# A minibinder for a G-D-S-L family lipolytic protein

The target is a G-D-S-L family lipolytic protein from Flavobacteriales, or possibly one domain of it.

Target sequence: MKRYVCLFILVFMTACNGNKKQVVFLGDSITQSGRTLEFGFINLLEESVDSERFNLIGKGVSGDKVSDLLVRYENDVLAQNPDIVFIYIGINDVWHTYDLGKGSDIDFYEKGLRKIIADIKRRGSKIVLCTPTVIGESLTFEDELESKRDRELDAFSGVVRNLSSEFNTELLDLRTIFKDYLIENNKNNSYQDFLTNDGVHLNEAGNKLVAENMLNYIN

Starting minibinder: MQTQEEYKKQQAAATAQKATYKAQLAVLDQLLKENPGSPPSGPLGRARKSVEDQKEALLREYF

A model of the two together, with the target as the first chain:
Amino acid sequence: MKRYVCLFILVFMTACNGNKKQVVFLGDSITQSGRTLEFGFINLLEESVDSERFNLIGKGVSGDKVSDLLVRYENDVLAQNPDIVFIYIGINDVWHTYDLGKGSDIDFYEKGLRKIIADIKRRGSKIVLCTPTVIGESLTFEDELESKRDRELDAFSGVVRNLSSEFNTELLDLRTIFKDYLIENNKNNSYQDFLTNDGVHLNEAGNKLVAENMLNYIN
Amino acid sequence: MQTQEEYKKQQAAATAQKATYKAQLAVLDQLLKENPGSPPSGPLGRARKSVEDQKEALLREYF
Repeated sequence: MKRYVCLFILVFMTACNGNKKQVVFLGDSITQSGRTLEFGFINLLEESVDSERFNLIGKGVSGDKVSDLLVRYENDVLAQNPDIVFIYIGINDVWHTYDLGKGSDIDFYEKGLRKIIADIKRRGSKIVLCTPTVIGESLTFEDELESKRDRELDAFSGVVRNLSSEFNTELLDLRTIFKDYLIENNKNNSYQDFLTNDGVHLNEAGNKLVAENMLNYIN
Repeated sequence: MQTQEEYKKQQAAATAQKATYKAQLAVLDQLLKENPGSPPSGPLGRARKSVEDQKEALLREYF
């Protein structure tokens, strides 16, 4: 019995990347910049975690929607044999409807995420689902299309929360965290420059807020 | 590693180019409405597809 345990441990160690827990970050441009920016949230996390215990792997791609993740998650996530997977996606699924007419309807977003979550969970990985954050930091939107877009982000965030409950994943409700910060700090109803450079892409404060909250799940 | 200032400047430039493509598509969409017999494979349809493809490439690169 003890000899088989030692053998299994040795095989396990040679199949894993040096005993480190593999932490994969799956997402879009916000996740990509989390690795490419000086103060990107993945780089901040790397400075905060024990580098002997954790290997942080950025898998963000600019412009990505759930449809893009469905094409690449097997190679980018499953092939990494991850212990922890953060999934932070949905801004472009909403945003590209208004810019290109090529977003995702909510049913497709749910079904696509469901497949990805199910396959990752089947592999035994811990999943941390993140709600999509913001398109514009305004507390109220006078423009009708911007207001509708913001309500769609609420609905897509609801999909994430429901899937987290159904699959018993961890939930990092970044949308609520962002909106609470903005309610407290954005007194002039500004569109940007609190947590983002342009209403979407994170500035240093936004990256720090994301990193601080993600750190709670890297254990 | 990119600085936050470089990133903000890059995003501002990408946003401006996106607005340009949006304006071009609005003009082409109006022209197609005014010419309902124009096939998608015709000059107006091809011009619209070219601008749409460029806008999509921009969005995939920077957004």

All structures and outcomes here come from computation, so every comparison of binding is a prediction rather than a measurement.

## The chain ends and the first helix

Substituting Gln4Lys and Phe63His together makes predicted binding much weaker than in the starting design, which remains the baseline. Originally, binder Gln4 rests against target Asn203, while Phe63 lies on target Trp95 and His201 and hydrogen-bonds through its backbone to Ser29 and Asn92. The variant has no reliable placement. A more polar ring may suit that aromatic site poorly, but the new charge at position 4 could also be responsible.

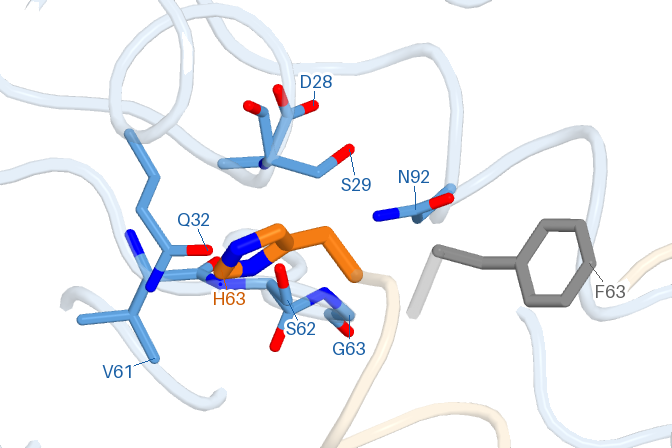
Phe63His, with the variant overlaid on the earlier design's pose near target Ser29, Ser62 and Asn92; in all close-ups the old side chain is gray, the new one orange and target residues blue. In every panel, a dashed line is a polar contact in that particular model; the text goes by what most predictions agree on, which may be fewer bonds.

The computed verdict on Met1Ala with Gln2Asn is greatly reduced binding. In the baseline, binder Met1 lies along target Leu37, Glu38 and Asn43, and Gln2 touches Leu37 while pairing its backbone with those of Thr36 and Glu38. Both substitutions shorten side chains, which may leave this target loop less well covered, though the variant's position is too uncertain to tell.

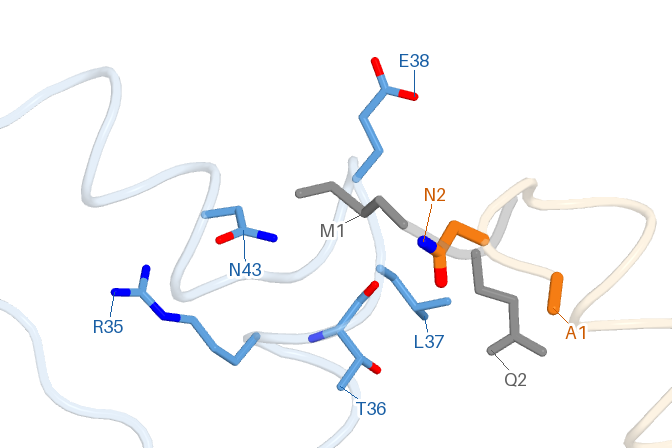
Met1Ala and Gln2Asn beside target Thr36, Leu37, Glu38 and Asn43.

Against the target, the Gln2Phe, Glu61Asp design is predicted to perform far worse than the baseline. Binder Glu61, in the second helix, only grazes target Ser62, so suspicion falls more on position 2, where a bulky ring might disturb the backbone pairing. With no dependable model of the complex, that remains a guess.

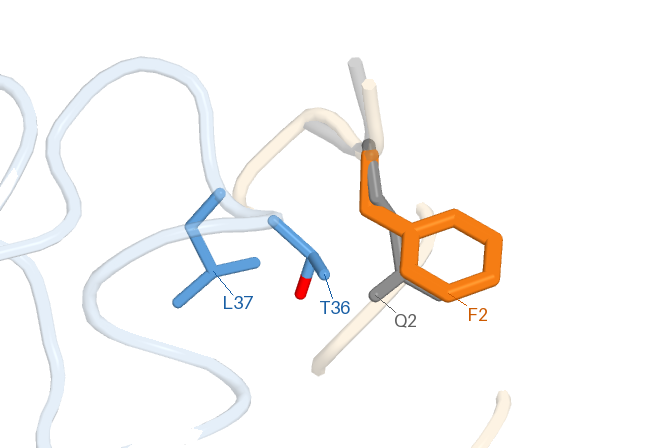
Gln2Phe beside target Thr36 and Leu37.

With Gln2Ile and Tyr7Asp, modelled engagement with the target likely fades sharply, and no convincing arrangement emerges. The ring of binder Tyr7, in the first helix, normally covers target Ser33, Leu37 and His201. Aspartate offers little nonpolar surface and is costly to bury, a plausible explanation, although the branched isoleucine at position 2 may contribute.

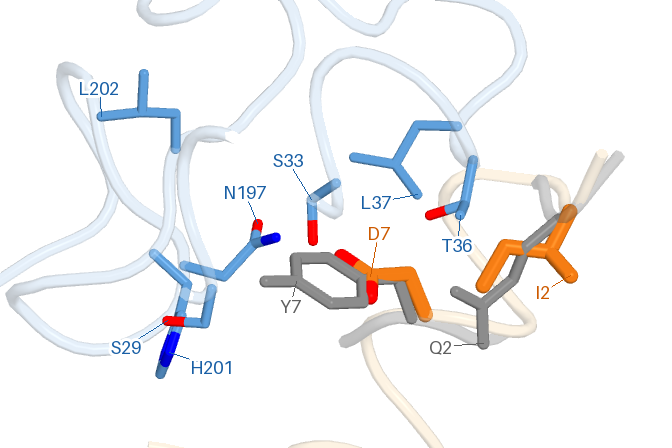
Gln2Ile and Tyr7Asp among target Ser33, Thr36, Leu37 and His201.

In the Met1Lys, Thr15Asn design, the predicted interaction is strengthened, and this becomes the baseline. Binder Lys1 keeps methionine's contacts with target Leu37, Glu38 and Asn43, as its long hydrocarbon stem allows. In the first helix, Thr15 had no consistent partner, whereas Asn15 hydrogen-bonds to target Asp198. An amide reaching a carboxylate is an attractive explanation, but a positive charge near target Glu38 could help too.

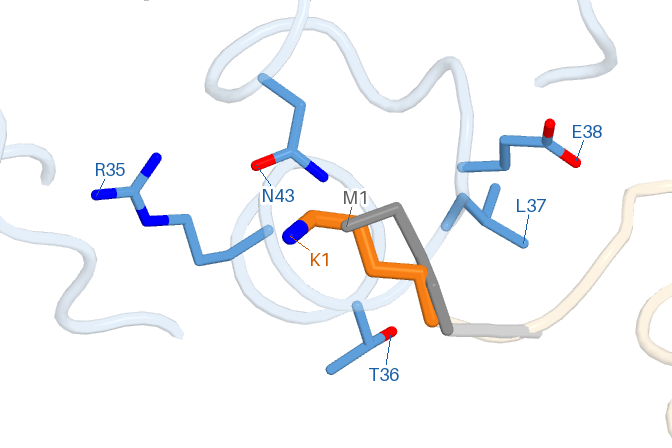
Met1Lys beside target Leu37, Glu38 and Asn43.

## Around target Trp95, Asp99 and His201

Combining Lys8Arg, Tyr62Ile and Phe63Leu makes predicted binding essentially no different, so the baseline stands. Binder Arg8 meets target Asn197 as lysine did, and Ile62 keeps only tyrosine's faint touch on Ser62. Leu63 gives up target Trp95 and Asn92, but retains Ser29 and His201, adding a backbone hydrogen bond to the latter. Elsewhere, binder Gln4 reaches target Glu204 and Arg60 bonds to the Gly63 backbone while nearing the like-charged Lys65; binder Leu59 and Glu61 lose target His96 and a bond to Ser62, respectively. Gains and losses may simply cancel.

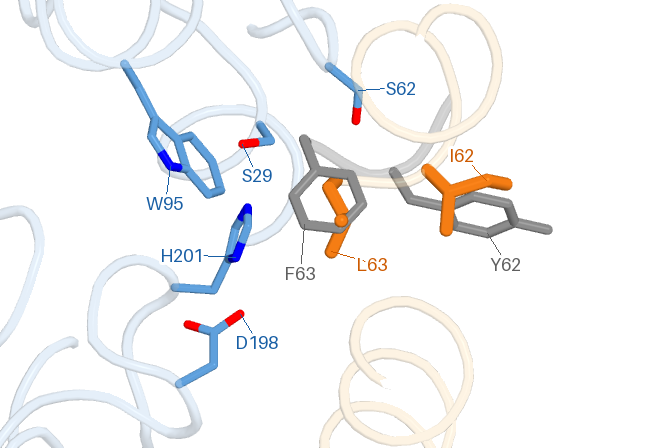
Tyr62Ile and Phe63Leu among target Ser29, Ser62, Trp95 and His201.

The predicted verdict on Gln4Lys with Tyr62Ala is severely reduced binding, without a trustworthy pose. Binder Tyr62 only skims target Ser62 and His201, and isoleucine was tolerated there, though alanine removes much more bulk. Gln4Lys has now featured in two large losses, suggesting that lysine fits poorly by target Asn203, but neither design tests it alone.

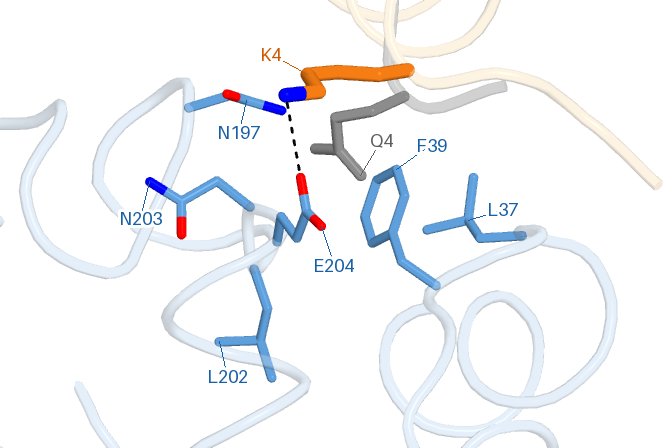
Gln4Lys near target Asn197, Asn203 and Glu204.

Against the target, the Lys18Arg, Glu52Lys design is computed to perform on par with the baseline and is not adopted. Binder Arg18 preserves the first helix's salt bridge to target Asp99, while its packing shifts from Asp99 to Trp95, and Gln4 again picks up target Glu204. Binder position 52 only brushes target Leu100 with either charge. Charge reversal thus seems tolerable at the rim, and either basic residue appears to serve at position 18.

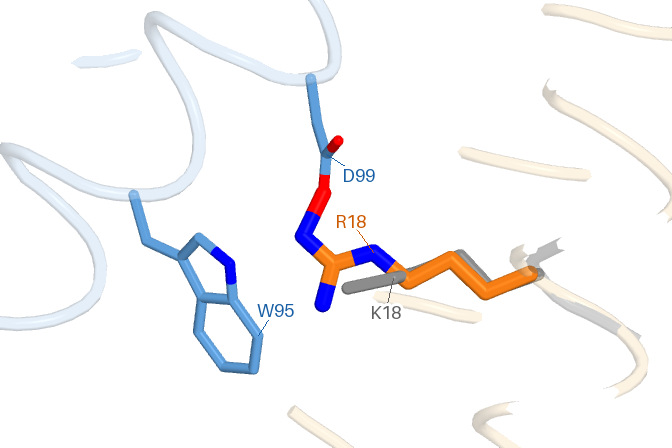
Lys18Arg beside target Trp95 and Asp99.

With Lys8Phe, Lys18Glu and Phe63Ile, predicted engagement likely fades by a wide margin, leaving the binder's placement unresolved. Glu18 puts a negative charge where lysine paired with target Asp99, so repulsion is a reasonable suspect. However, the binder also trades a flexible side chain for a ring beside target Asn197, and loses the ring that lay on Trp95 and His201.

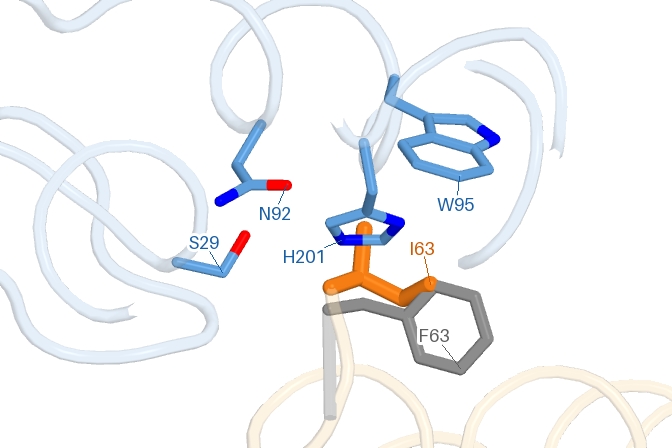
Phe63Ile among target Ser29, Asn92, Trp95 and His201.

## The target's Leu37 loop and Leu100 patch

In the Lys1Val, Thr3Phe, Leu59Thr design, the modelled interaction is greatly weakened, and no credible complex forms. Binder Leu59, in the second helix, had nestled against target His96 and Leu100, and the smaller, more polar threonine probably covers them less well. At the N-terminus, valine lacks lysine's reach along target Leu37, Glu38 and Asn43, while phenylalanine adds bulk where Thr3 hardly met the target. Any of these could matter.

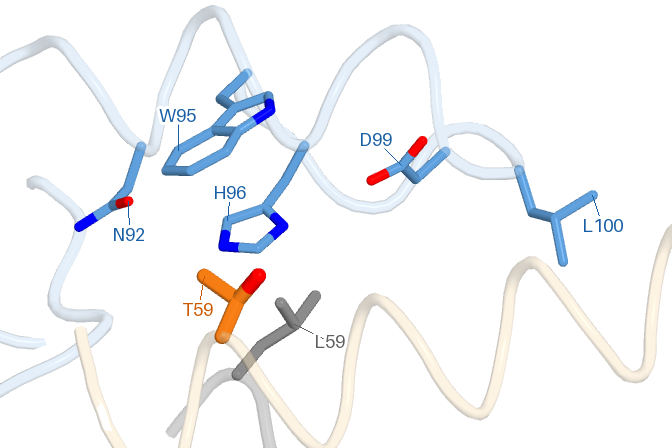
Leu59Thr near target His96, Asp99 and Leu100.

Pairing Gln2Ser with Gln4Phe makes predicted binding far weaker, again without a settled pose. Serine can in principle keep the backbone bonds to target Thr36 and Glu38, but offers less surface to Leu37. Phenylalanine brings a hydrophobic ring to the polar target Asn203. Every replacement of binder Gln2 so far accompanies a large loss, though always alongside another substitution.

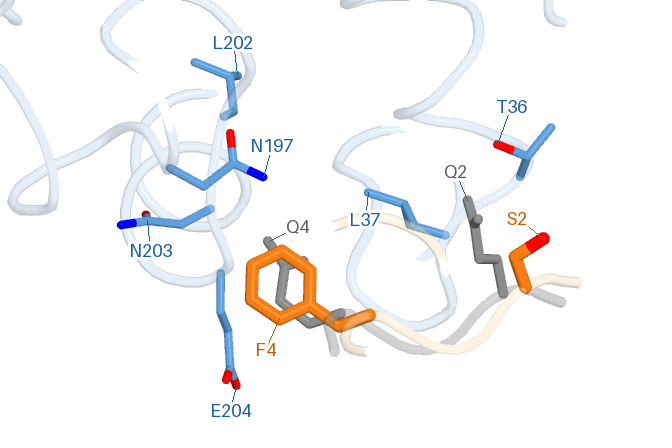
Gln2Ser and Gln4Phe near target Thr36, Leu37, Asn203 and Glu204.

The computed verdict on Lys18Glu, Arg60Pro and Phe63Leu is drastically reduced binding, with no reliable orientation. Leucine at binder position 63 was tolerated earlier, which points toward the other substitutions. Glu18 again replaces the partner of target Asp99 with a like charge. Arg60 makes only glancing contact with target Ser62 and Gly63 in this baseline, but proline could distort the second helix and displace the binder's C-terminus.

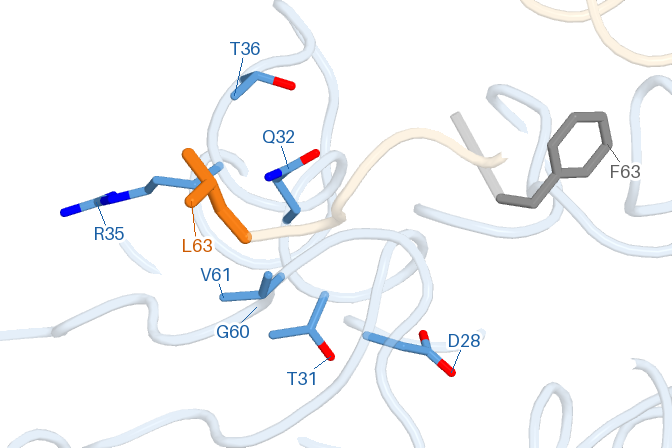
Phe63Leu, with the variant overlaid on the earlier design's pose near target Gln32, Arg35 and Val61.

Against the target, the Leu59Ala, Phe63Arg design is expected to perform much worse than the baseline. Alanine removes most of the binder side chain that met target His96 and Leu100, and arginine puts a charge where a ring lay on Trp95 and His201. The pose is uncertain, but lost hydrophobic contact is a natural inference.

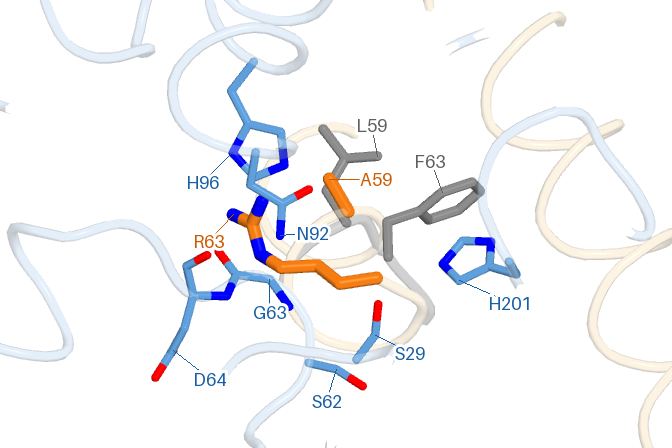
Leu59Ala and Phe63Arg, with the variant overlaid on the earlier design's pose near target Ser29, Asn92, His96 and His201.

With Tyr7Phe and Leu59Phe, predicted engagement likely remains steady, and the baseline is retained. Binder Phe7 covers target Ser33, Leu37 and His201 just as tyrosine did, suggesting that the hydroxyl is dispensable. Phe59 keeps target His96 and Leu100 and extends to Asp99, while binder Gln4 gains a hydrogen bond to target Asn197. These extra contacts bring no evident advantage.

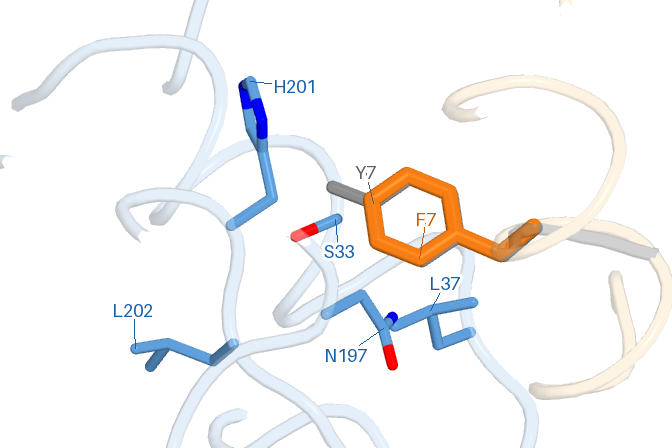
Tyr7Phe among target Ser33, Leu37 and His201.

## The second helix and its charged neighbors

In the Lys55Leu, Phe63Met design, the predicted interaction is strengthened, making this the new baseline. Binder Lys55 had touched target Asp99 and Leu100 and hydrogen-bonded to the Asp99 backbone; Leu55 contacts only Leu100. Met63 keeps target Trp95 and the backbone bonds to Ser29 and Asn92, but leaves His201. Meanwhile, binder Lys22 bonds to the backbone of target Tyr98, Leu59 reaches Asp99 and Gln4 meets Glu204. Both substituted positions lose contacts, so the gain may stem from a better hydrophobic match with Leu100 or from these adjustments nearby.

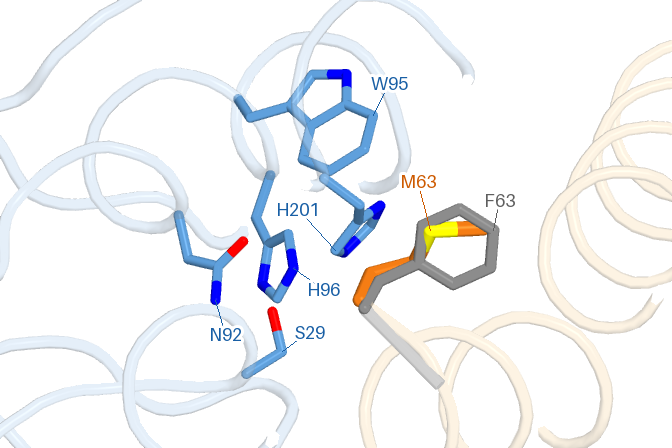
Phe63Met among target Ser29, Asn92, Trp95 and His201.

Introducing Arg60Lys, Glu61Gln and Met63Phe makes predicted binding stronger, and all three pass into the baseline. Binder Arg60 had formed salt bridges with target Asp64 and Asp68 and bonded to the Gly63 backbone, but sat close to the positive Lys65. Lys60 keeps the salt bridges and rests on Gly63 without that close approach. Binder Gln61 retains the backbone bond to target Ser62 while shedding a negative charge, and the restored Phe63 regains target His201. Each change is plausibly helpful, but their shares cannot be separated.

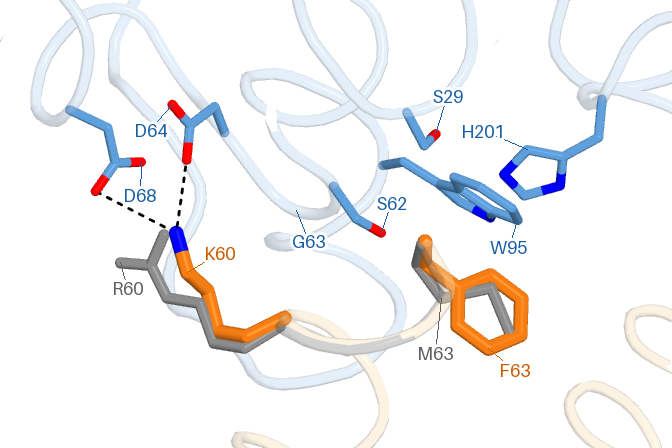
Arg60Lys and Met63Phe among target Asp64, Asp68, Trp95 and His201.

The modelled verdict on Leu55Glu with Glu56Arg is strongly reduced binding, so neither is kept. Binder Glu56 had leaned on target Leu100 and formed a salt bridge with Lys102; Arg56 holds no lasting contact, consistent with repulsion between like charges. Glu55 still touches target Leu100 but brings an acid near Asp99. Binder Leu59 also loses target Asp99, and Gln4's new contacts with the Leu202 backbone and Asn203 evidently fail to compensate.

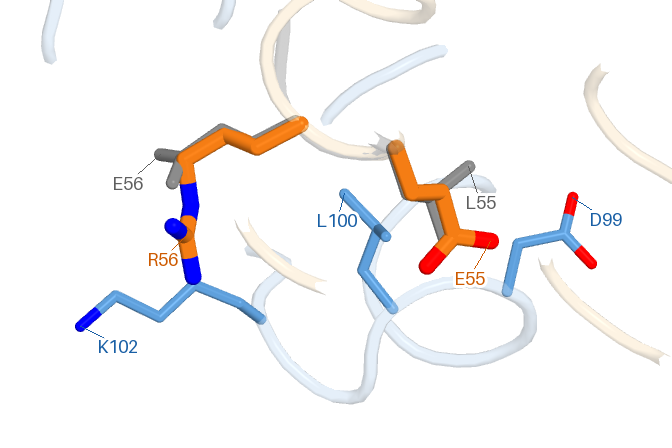
Leu55Glu and Glu56Arg near target Asp99, Leu100 and Lys102.

## What the target asks of a binder

The best design overall carries Met1Lys, Thr15Asn, Lys55Leu, Arg60Lys and Glu61Gln, with Phe63 restored. It is predicted to bind far better than the starting design, through a confidently modelled interface.

Best design: KQTQEEYKKQQAAANAQKATYKAQLAVLDQLLKENPGSPPSGPLGRARKSVEDQLEALLKQYF

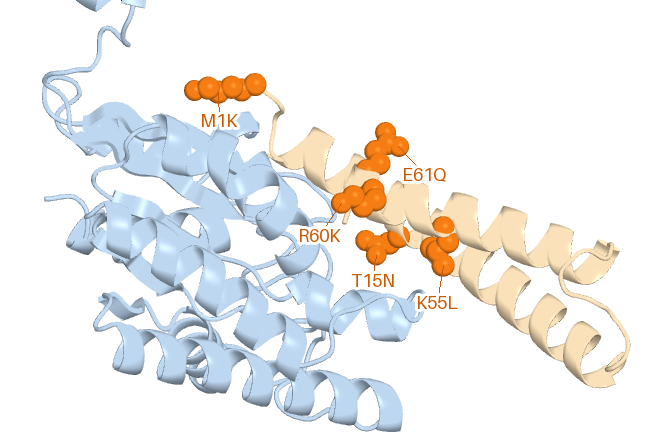
The final complex, with the target pale blue, the binder pale orange and side chains that differ from the start as orange spheres.

The predictions favor hydrophobic side chains at binder positions 7, 55, 59 and 63: an aromatic ring at 7 over target Leu37 and His201, leucine at 55 and leucine or phenylalanine at 59 against Leu100, and phenylalanine at 63 on Trp95 and His201, with methionine or leucine tolerated in some combinations.

Around these, they favor matched charges: binder Lys8 by target Asp193, Lys18 (or arginine) and Lys22 by Asp99, Glu56 by Lys102, and Lys60 by Asp64 and Asp68. Binder Gln11 and Asn15 supply hydrogen bonds to target His201 and Asp198. Both chain ends attach through their backbones, binder Gln2 to target Thr36 and Glu38, and residues 61 to 63 to target Ser62, His201, Ser29 and Asn92. A long side chain suits binder position 1, and glutamine is the safest choice at 2 and 4.

The predictions argue against reversing the charge at 18 or 56, putting small or charged residues at the hydrophobic positions, and placing proline in the second helix. Because every design combines substitutions, these preferences are inferences from patterns rather than isolated effects.